# Reading a minibinder's interface with HmoA

Our starting design was a 67-residue minibinder that sat with its first two helices against a helical face of the heme-degrading monooxygenase HmoA, from Allocatelliglobosispora scoriae.

Target sequence: MAIFDIVPGQEDDFAAAYEQGHHVLASTPGCHGVRMTRGIETPTRFILIVEWDSVQAHTQNFRESERFGVWRGLIGPYFATPPLMEHFIDVTAGAPVEEASLGH

Starting design: SPLRDLFLYLLQFPKNLKQLRRLYRVFVNDFAPELSPEDYRIVMEAFEKRRRELEAEEAAEEGEGGQ

Predicted starting complex, target first:
């Protein structure tokens, strides 16, 4: 999960840059889905939720790769502040998101 | 080269010249020096091809009667 605070007035340009740039993220080995959301109460705040096989898949295949540099180059110009990023697991603990989230 | 292949893959997604220029700026500023001369030429030729395609699409949408 990442939280982006965007320069006021640049929200639409950021969303367009994300629409273009999400292909870098979504094509990464071990990524199973990306979802970008925009705050209703705080329209300058966006939350990105990415489903990974593991924290290691995120860090090794994306964050430590040239893919991350391309991603940051595309969306980074719009950041008002450095993004907050943390990892979460489903409350069902230890289940892969794709198995646990299939809407059983 | 993985970096060359990544940019070739991403070049299919720009929908207009603004998006193409955004990707181009990233490539030139941050990644072009890391490519071999041959891989740089390959990616640059692909950028030029995409530019011409998007320009042709824009011209077709505006019609033939305008000067």
């Amino acid at each position: 999960m990442a939280i982006f605070d965007i320069v006021p007035g640049q929200e639409d340009d950021f969303a367009a840059a994300y629409e273009q740039g999400h292909h870098v993220l979504a094509s990464t080995p071990g990524c199973h889905g990306v979802r970008m959301t925009r705050g209703i109460e705080t329209p300058t705040r966006f939350i990105l939720i990415v489903e990974w096989d593991s924290v290691q898949a995120h860090t090794q295949n994306f964050r430590e790769s040239e893919r991350f540099g391309v991603w940051r180059g595309l969306i980074g110009p719009y950041f008002a502040t450095p993004p907050l990023m943390e990892h979460f697991i489903d409350v069902t603990a230890g289940a892969p998101v794709e198995e646990a989230s299939l809407g059983h | 080269s993985p970096l060359r292949d990544l940019f070739l893959y991403l070049l299919q997604f720009p929908k207009n010249l603004k998006q193409l220029r955004r990707l181009y700026r990233v490539f030139v500023n941050d990644f072009a020096p890391e490519l071999s001369p041959e891989d740089y030429r390959i990616v640059m030729e692909a950028f030029e091809k995409r530019r011409r395609e998007l320009e042709a699409e824009e011209a077709a949408e505006e019609g033939e009667g305008g000067q």

On the binder's first helix, L3, L6 and F7 rested against target E66, R67 and V70, while Y9, L10 and F13 covered target H23, V24 and S27. From the second helix, binder K18, Q19 and R22 reached the region around target D13, Q20 and Y78, and binder V26 and F31 lay along target G69 to L74.

Every structure here, and every gain, loss or lack of change, was computed rather than measured.

## 1. Positions 7 and 15

We begin with F to P at position 7 and K to L at position 15. The modelled interaction got far weaker, with no reliable placement on the target. Binder F7 had covered target V70, and binder K15 had formed a salt bridge with target E19. Proline can disrupt a helix and leucine has no charge, so either could have been responsible.

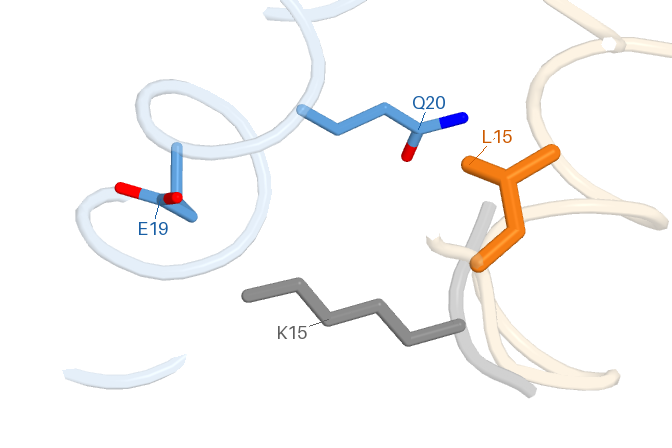
K to L at position 15, overlaid on the earlier pose near target E19 and Q20, with the old side chain gray, the new one orange and target residues blue. These views use one predicted model apiece and draw its polar contacts as dashes; the text counts only contacts that most of the models share.

## 2. Positions 19 and 33

With Q to E at position 19 and P to H at position 33, the design was predicted to bind better and became the current lead. Binder E19 kept the glutamine's packing and backbone hydrogen bond with target Q20. Position 33 had no stable contact before or after, so the contacts left the gain unexplained.

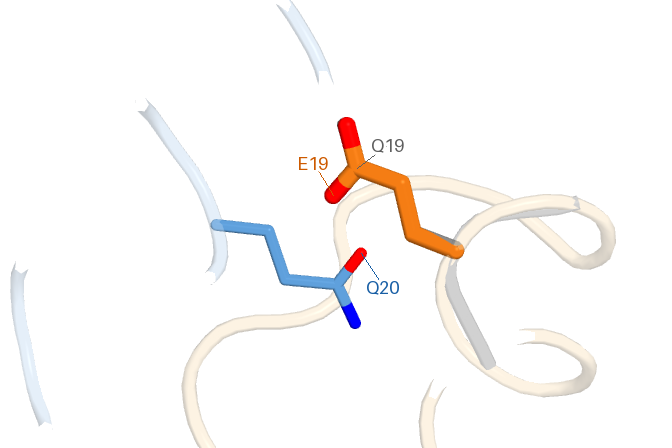
Q to E at position 19, beside target Q20.

## 3. Positions 10 and 34

Next came L to F at position 10 and E to P at position 34. This design was predicted to bind far worse than the current lead, and its position was uncertain. Binder L10 had nestled against target H23 and V24, where a ring might fit poorly. Proline removed a negative charge near target E66, but may have distorted the second helix.

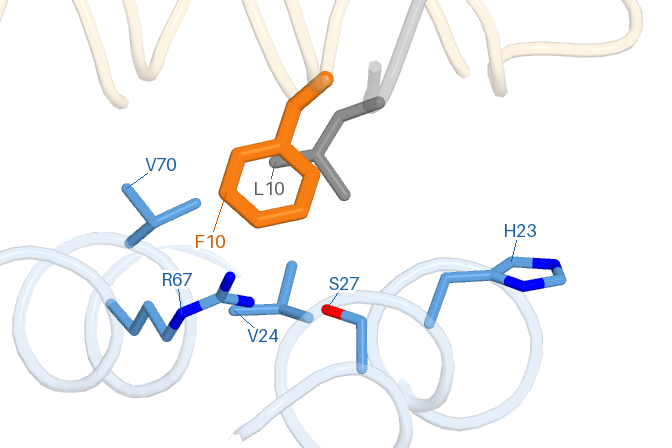
L to F at position 10, among target H23, V24, S27, R67 and V70.

## 4. Positions 10, 13, 15 and 23

This design combined L to V at position 10, F to Y at position 13, K to S at position 15 and L to M at position 23. The modelled interaction became far weaker, and no dependable pose emerged. In the current lead, binder K15 no longer held a steady contact and L23 only grazed the target. Binder L10 and F13 both leaned on target H23, so disturbing that patch was a plausible cause.

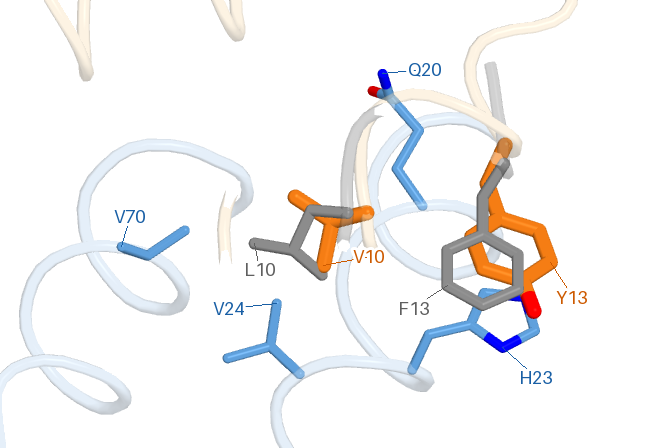
L to V at position 10 and F to Y at position 13, with target Q20, H23, V24 and V70.

## 5. Positions 10 and 22

Pairing L to V at position 10 with R to T at position 22 weakened the modelled interaction. The shorter valine still reached target V24 but lost H23. Binder R22 had lain against target A17 and L74 and hydrogen-bonded to Q20 and Y78, whereas threonine merely brushed Q20 and L74. Both replacements seemed to lack reach.

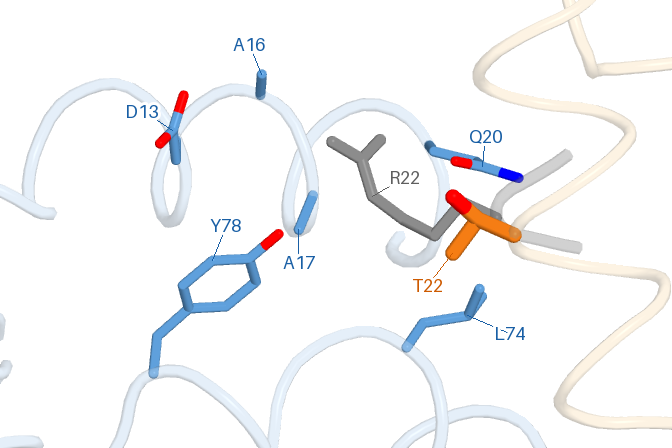
R to T at position 22, with target D13, A16, A17, Q20, L74 and Y78.

## 6. Positions 19 and 26

After E to D at position 19 and V to M at position 26, the design was predicted to bind worse. Both kept their target partners: Q20 for the aspartate, and V70, G73 and L74 for the methionine. Elsewhere, binder L6, Y9 and R22 gained contacts, but L10 lost target H23. The larger methionine may have nudged the binder's seating.

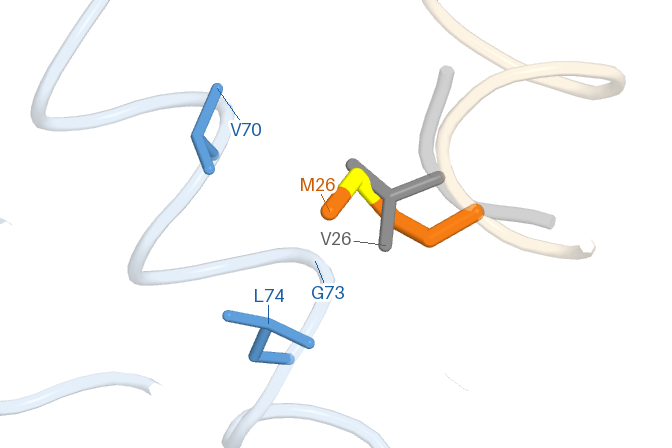
V to M at position 26, against target V70, G73 and L74.

## 7. Positions 10, 31, 34 and 65

Now take L to G at position 10, F to K at position 31, E to Y at position 34 and G to E at position 65. The modelled interaction got far weaker, leaving the binder's placement unresolved. Glycine removed the side chain that met target H23 and V24, and lysine put a charge where a ring had covered target G69 and V70. Both looked costly, though neither was tested alone.

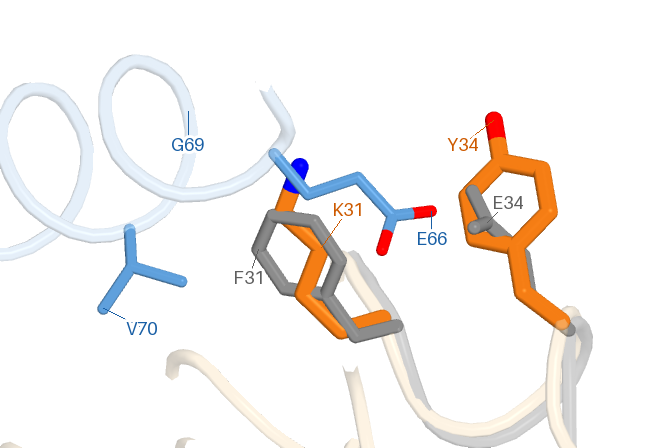
F to K at position 31 and E to Y at position 34, overlaid on the earlier pose near target E66, G69 and V70.

## 8. Positions 3 and 10

The design with L to I at position 3 and L to F at position 10 was predicted to bind worse. Isoleucine stayed against target E66, which binder L6 now also touched. Phenylalanine kept target V24 but traded H23 for V70, while binder V26 lost V70. The ring appeared to rearrange the packing without improving it.

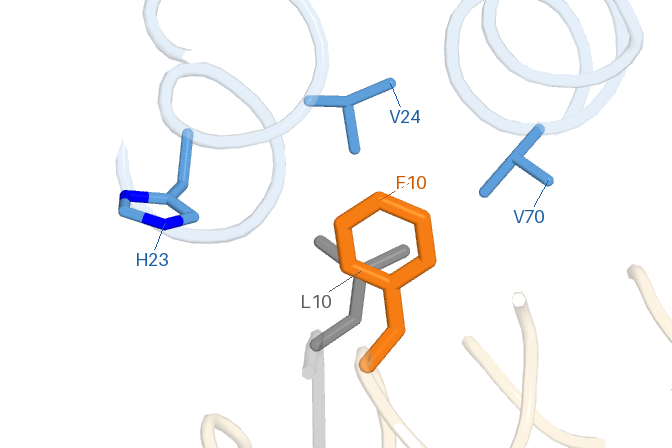
L to F at position 10, with target H23, V24 and V70.

## 9. Positions 10 and 26

Combining L to F at position 10 with V to M at position 26 made the modelled interaction far weaker. No trustworthy pose remained, although each mutation had appeared in an earlier design that kept one. Both had touched target V70 in those designs, so together they may have crowded it.

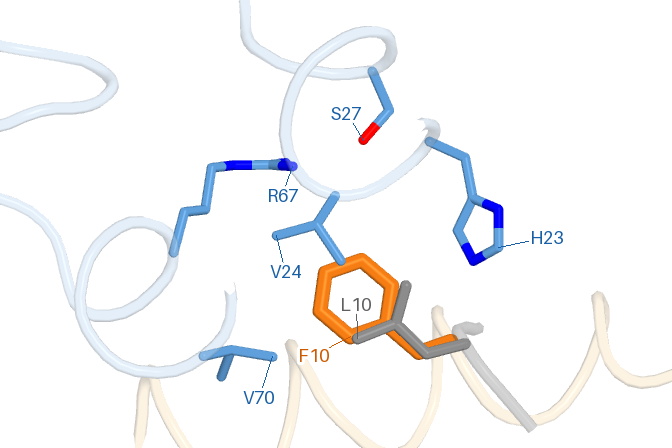
L to F at position 10, surrounded by target H23, V24, S27, R67 and V70.

## 10. Positions 9 and 25

Here we had Y to H at position 9 and R to E at position 25, and the modelled interaction got weaker. Histidine still met target S27, and position 25 made no lasting contact either way. However, binder K18 lost its salt bridge to target D13, and binder R22 lost its hydrogen bond to target Y78 while gaining packing on Q20. Reversing a charge on their helix may have unsettled them.

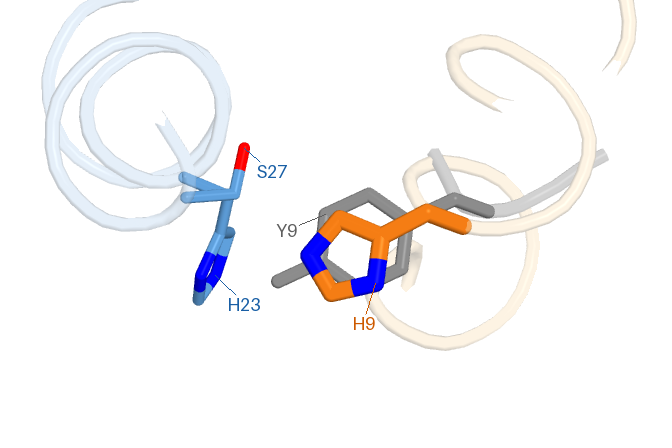
Y to H at position 9, near target H23 and S27.

## 11. Positions 14 and 34

With P to I at position 14 and E to K at position 34, the modelled interaction got stronger, making this the current lead. Loop position 14 only skimmed target Q20, before and after. Binder E34 had sat close to the equally negative target E66. Lysine made no steady contact there, but relief of that repulsion could have contributed.

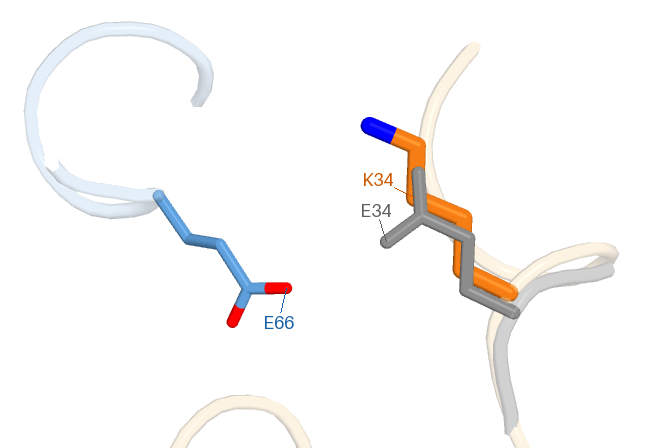
E to K at position 34, near target E66.

## 12. Positions 7, 10, 18 and 22

The mutations here were F to L at position 7, L to Q at position 10, K to H at position 18 and R to I at position 22. The design was predicted to bind far worse and could not be placed reliably. Packing on target V70, H23 and V24 was probably compromised. Histidine was also a poor substitute in the salt bridge to target D13, and isoleucine could not supply arginine's hydrogen bonds.

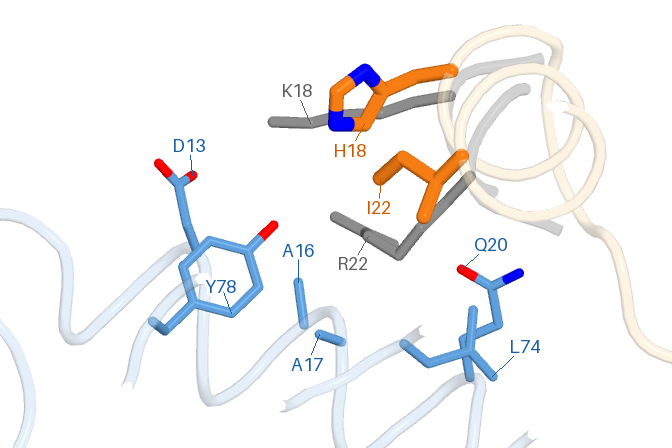
R to I at position 22 and K to H at position 18, with target D13, A16, A17, Q20, L74 and Y78.

## 13. Positions 10, 19, 22 and 31

Consider L to R at position 10, E to S at position 19, R to G at position 22 and F to Y at position 31. The modelled interaction grew far weaker, with no convincing pose. A charge replaced the leucine beside target V24, the side chains against target Q20 shrank or vanished, and the ring over target V70 gained a hydroxyl. Their individual costs could not be separated.

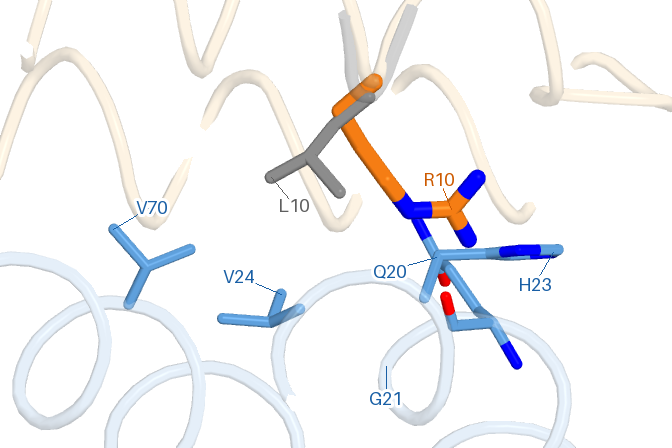
L to R at position 10, overlaid on the earlier pose near target Q20, G21, H23, V24 and V70.

## 14. Positions 9, 11, 20 and 24

This design carried Y to F at position 9, L to I at position 11, L to W at position 20 and Y to H at position 24. It was predicted to bind better and took over as the current lead. Binder F9 kept target S27 and added H23, while the other mutated positions still had no stable contact. Binder L23 settled against target L74, and V26 let go of target V70. The phenylalanine may have helped, but so might changes within the binder's fold.

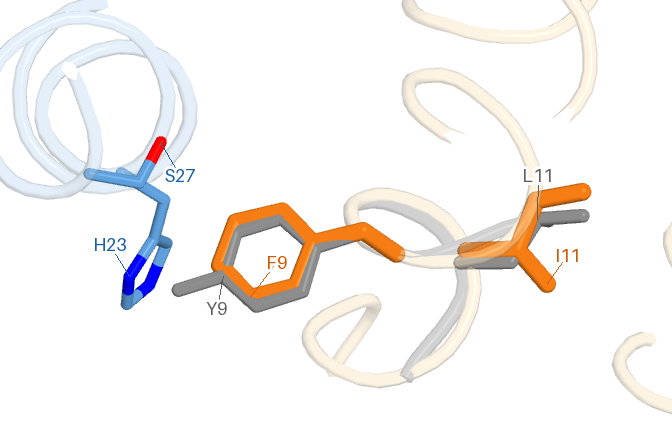
Y to F at position 9 and L to I at position 11, with target H23 and S27.

## 15. Positions 6 and 19

Making L to E at position 6 and E to Q at position 19 left the modelled interaction far weaker. Yet binder E6 kept the packing on target R67 and added a salt bridge to it, and binder Q19 held its contacts with target Q20. Elsewhere, binder L3 lost target E66 and L10 lost target H23. The new charge pair apparently did not make up for looser packing along the first helix.

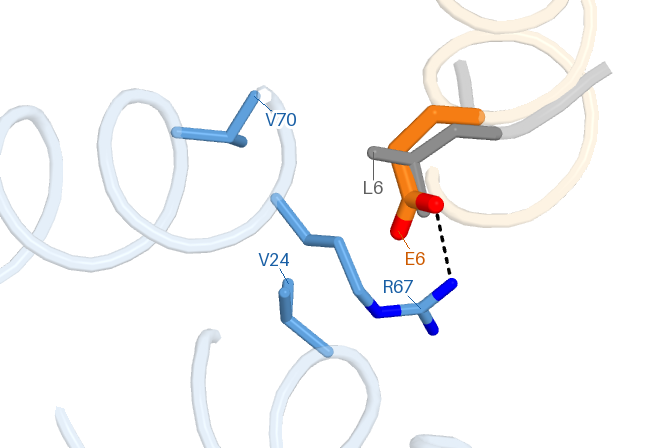
L to E at position 6, with target V24, R67 and V70.

## 16. Positions 19, 22, 31 and 34

We then had E to Y at position 19, R to I at position 22, F to W at position 31 and K to N at position 34. The design was predicted to bind far worse, without a credible pose. In the current lead, binder K34 formed a salt bridge with target E66, which asparagine could not replace. Arginine's hydrogen-bonding group was gone too, and the larger rings may have crowded target Q20 and G69.

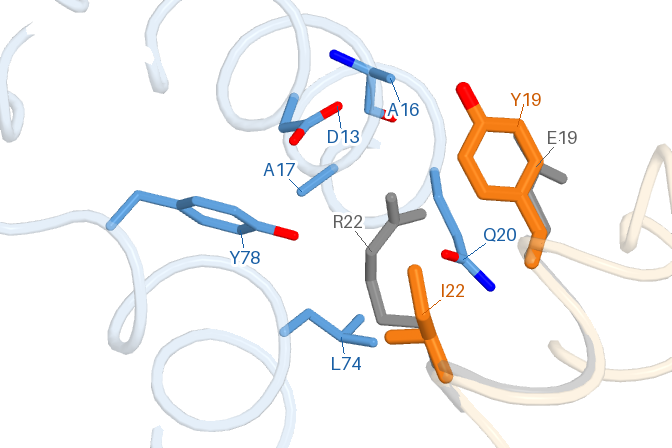
R to I at position 22 and E to Y at position 19, overlaid on the earlier pose near target D13, A16, A17, Q20, L74 and Y78.

## 17. Positions 6, 19, 23 and 31

With L to K at position 6, E to Y at position 19, L to R at position 23 and F to I at position 31, the modelled interaction got far weaker. The binder had no well-defined placement. Lysine would have faced the positive target R67, arginine the hydrophobic target L74, and isoleucine offered target G69 and V70 no flat ring. Any of these, or the tyrosine, could have contributed.

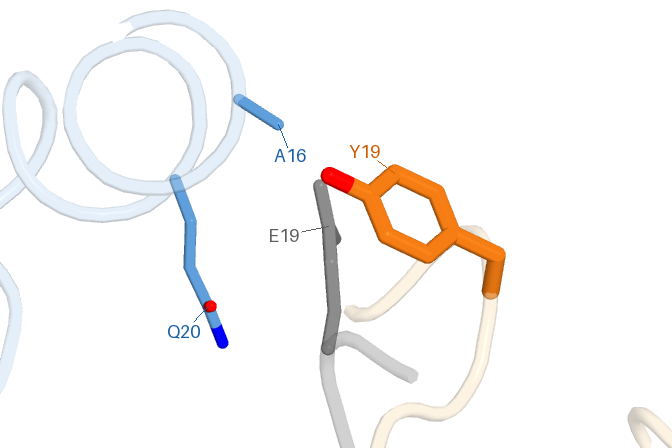
E to Y at position 19, overlaid on the earlier pose near target A16 and Q20.

## What the predictions favored

The best overall was design 14, which also carried the mutations of designs 2 and 11. It had a confidently modelled interface and was predicted to bind far better than the start.

Final design: SPLRDLFLFLIQFIKNLKEWRRLHRVFVNDFAHKLSPEDYRIVMEAFEKRRRELEAEEAAEEGEGGQ

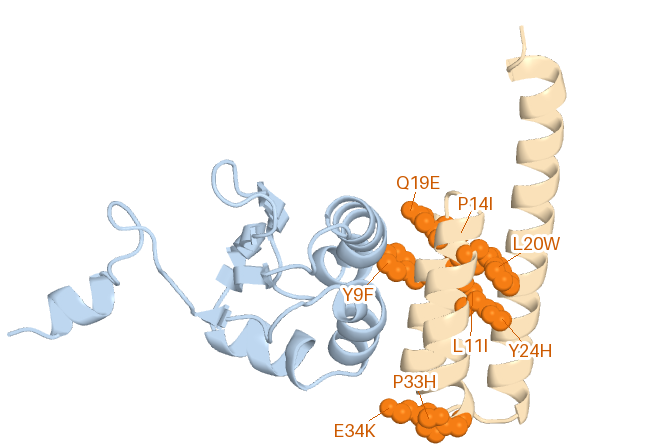
The final complex, with the target pale blue, the binder pale orange and side chains that differ from the start as orange spheres.

Mutations always came in groups, so each preference was an inference. The predictions favored hydrophobic side chains along the binder's first helix: L3 and L6 against target E66 and R67, F7 on V70, and F9, L10 and F13 around H23. Every design that replaced binder L10 was predicted to bind worse, whether the substitute was larger, smaller or polar.

On the second helix, they favored binder K18 opposite target D13, E19 beside target Q20, and the long R22 hydrogen-bonding to target Q20 and Y78. Binder L23, the compact V26 and the aromatic F31 covered the target from G69 to L74, and a positive K34 suited target E66.

They argued against proline at binder positions 7 or 34, charges in place of packing leucines, added bulk around target V70, and any shortening of binder R22. Above all, they favored keeping the hydrophobic cover over target H23 and V24 while matching charges at the edges.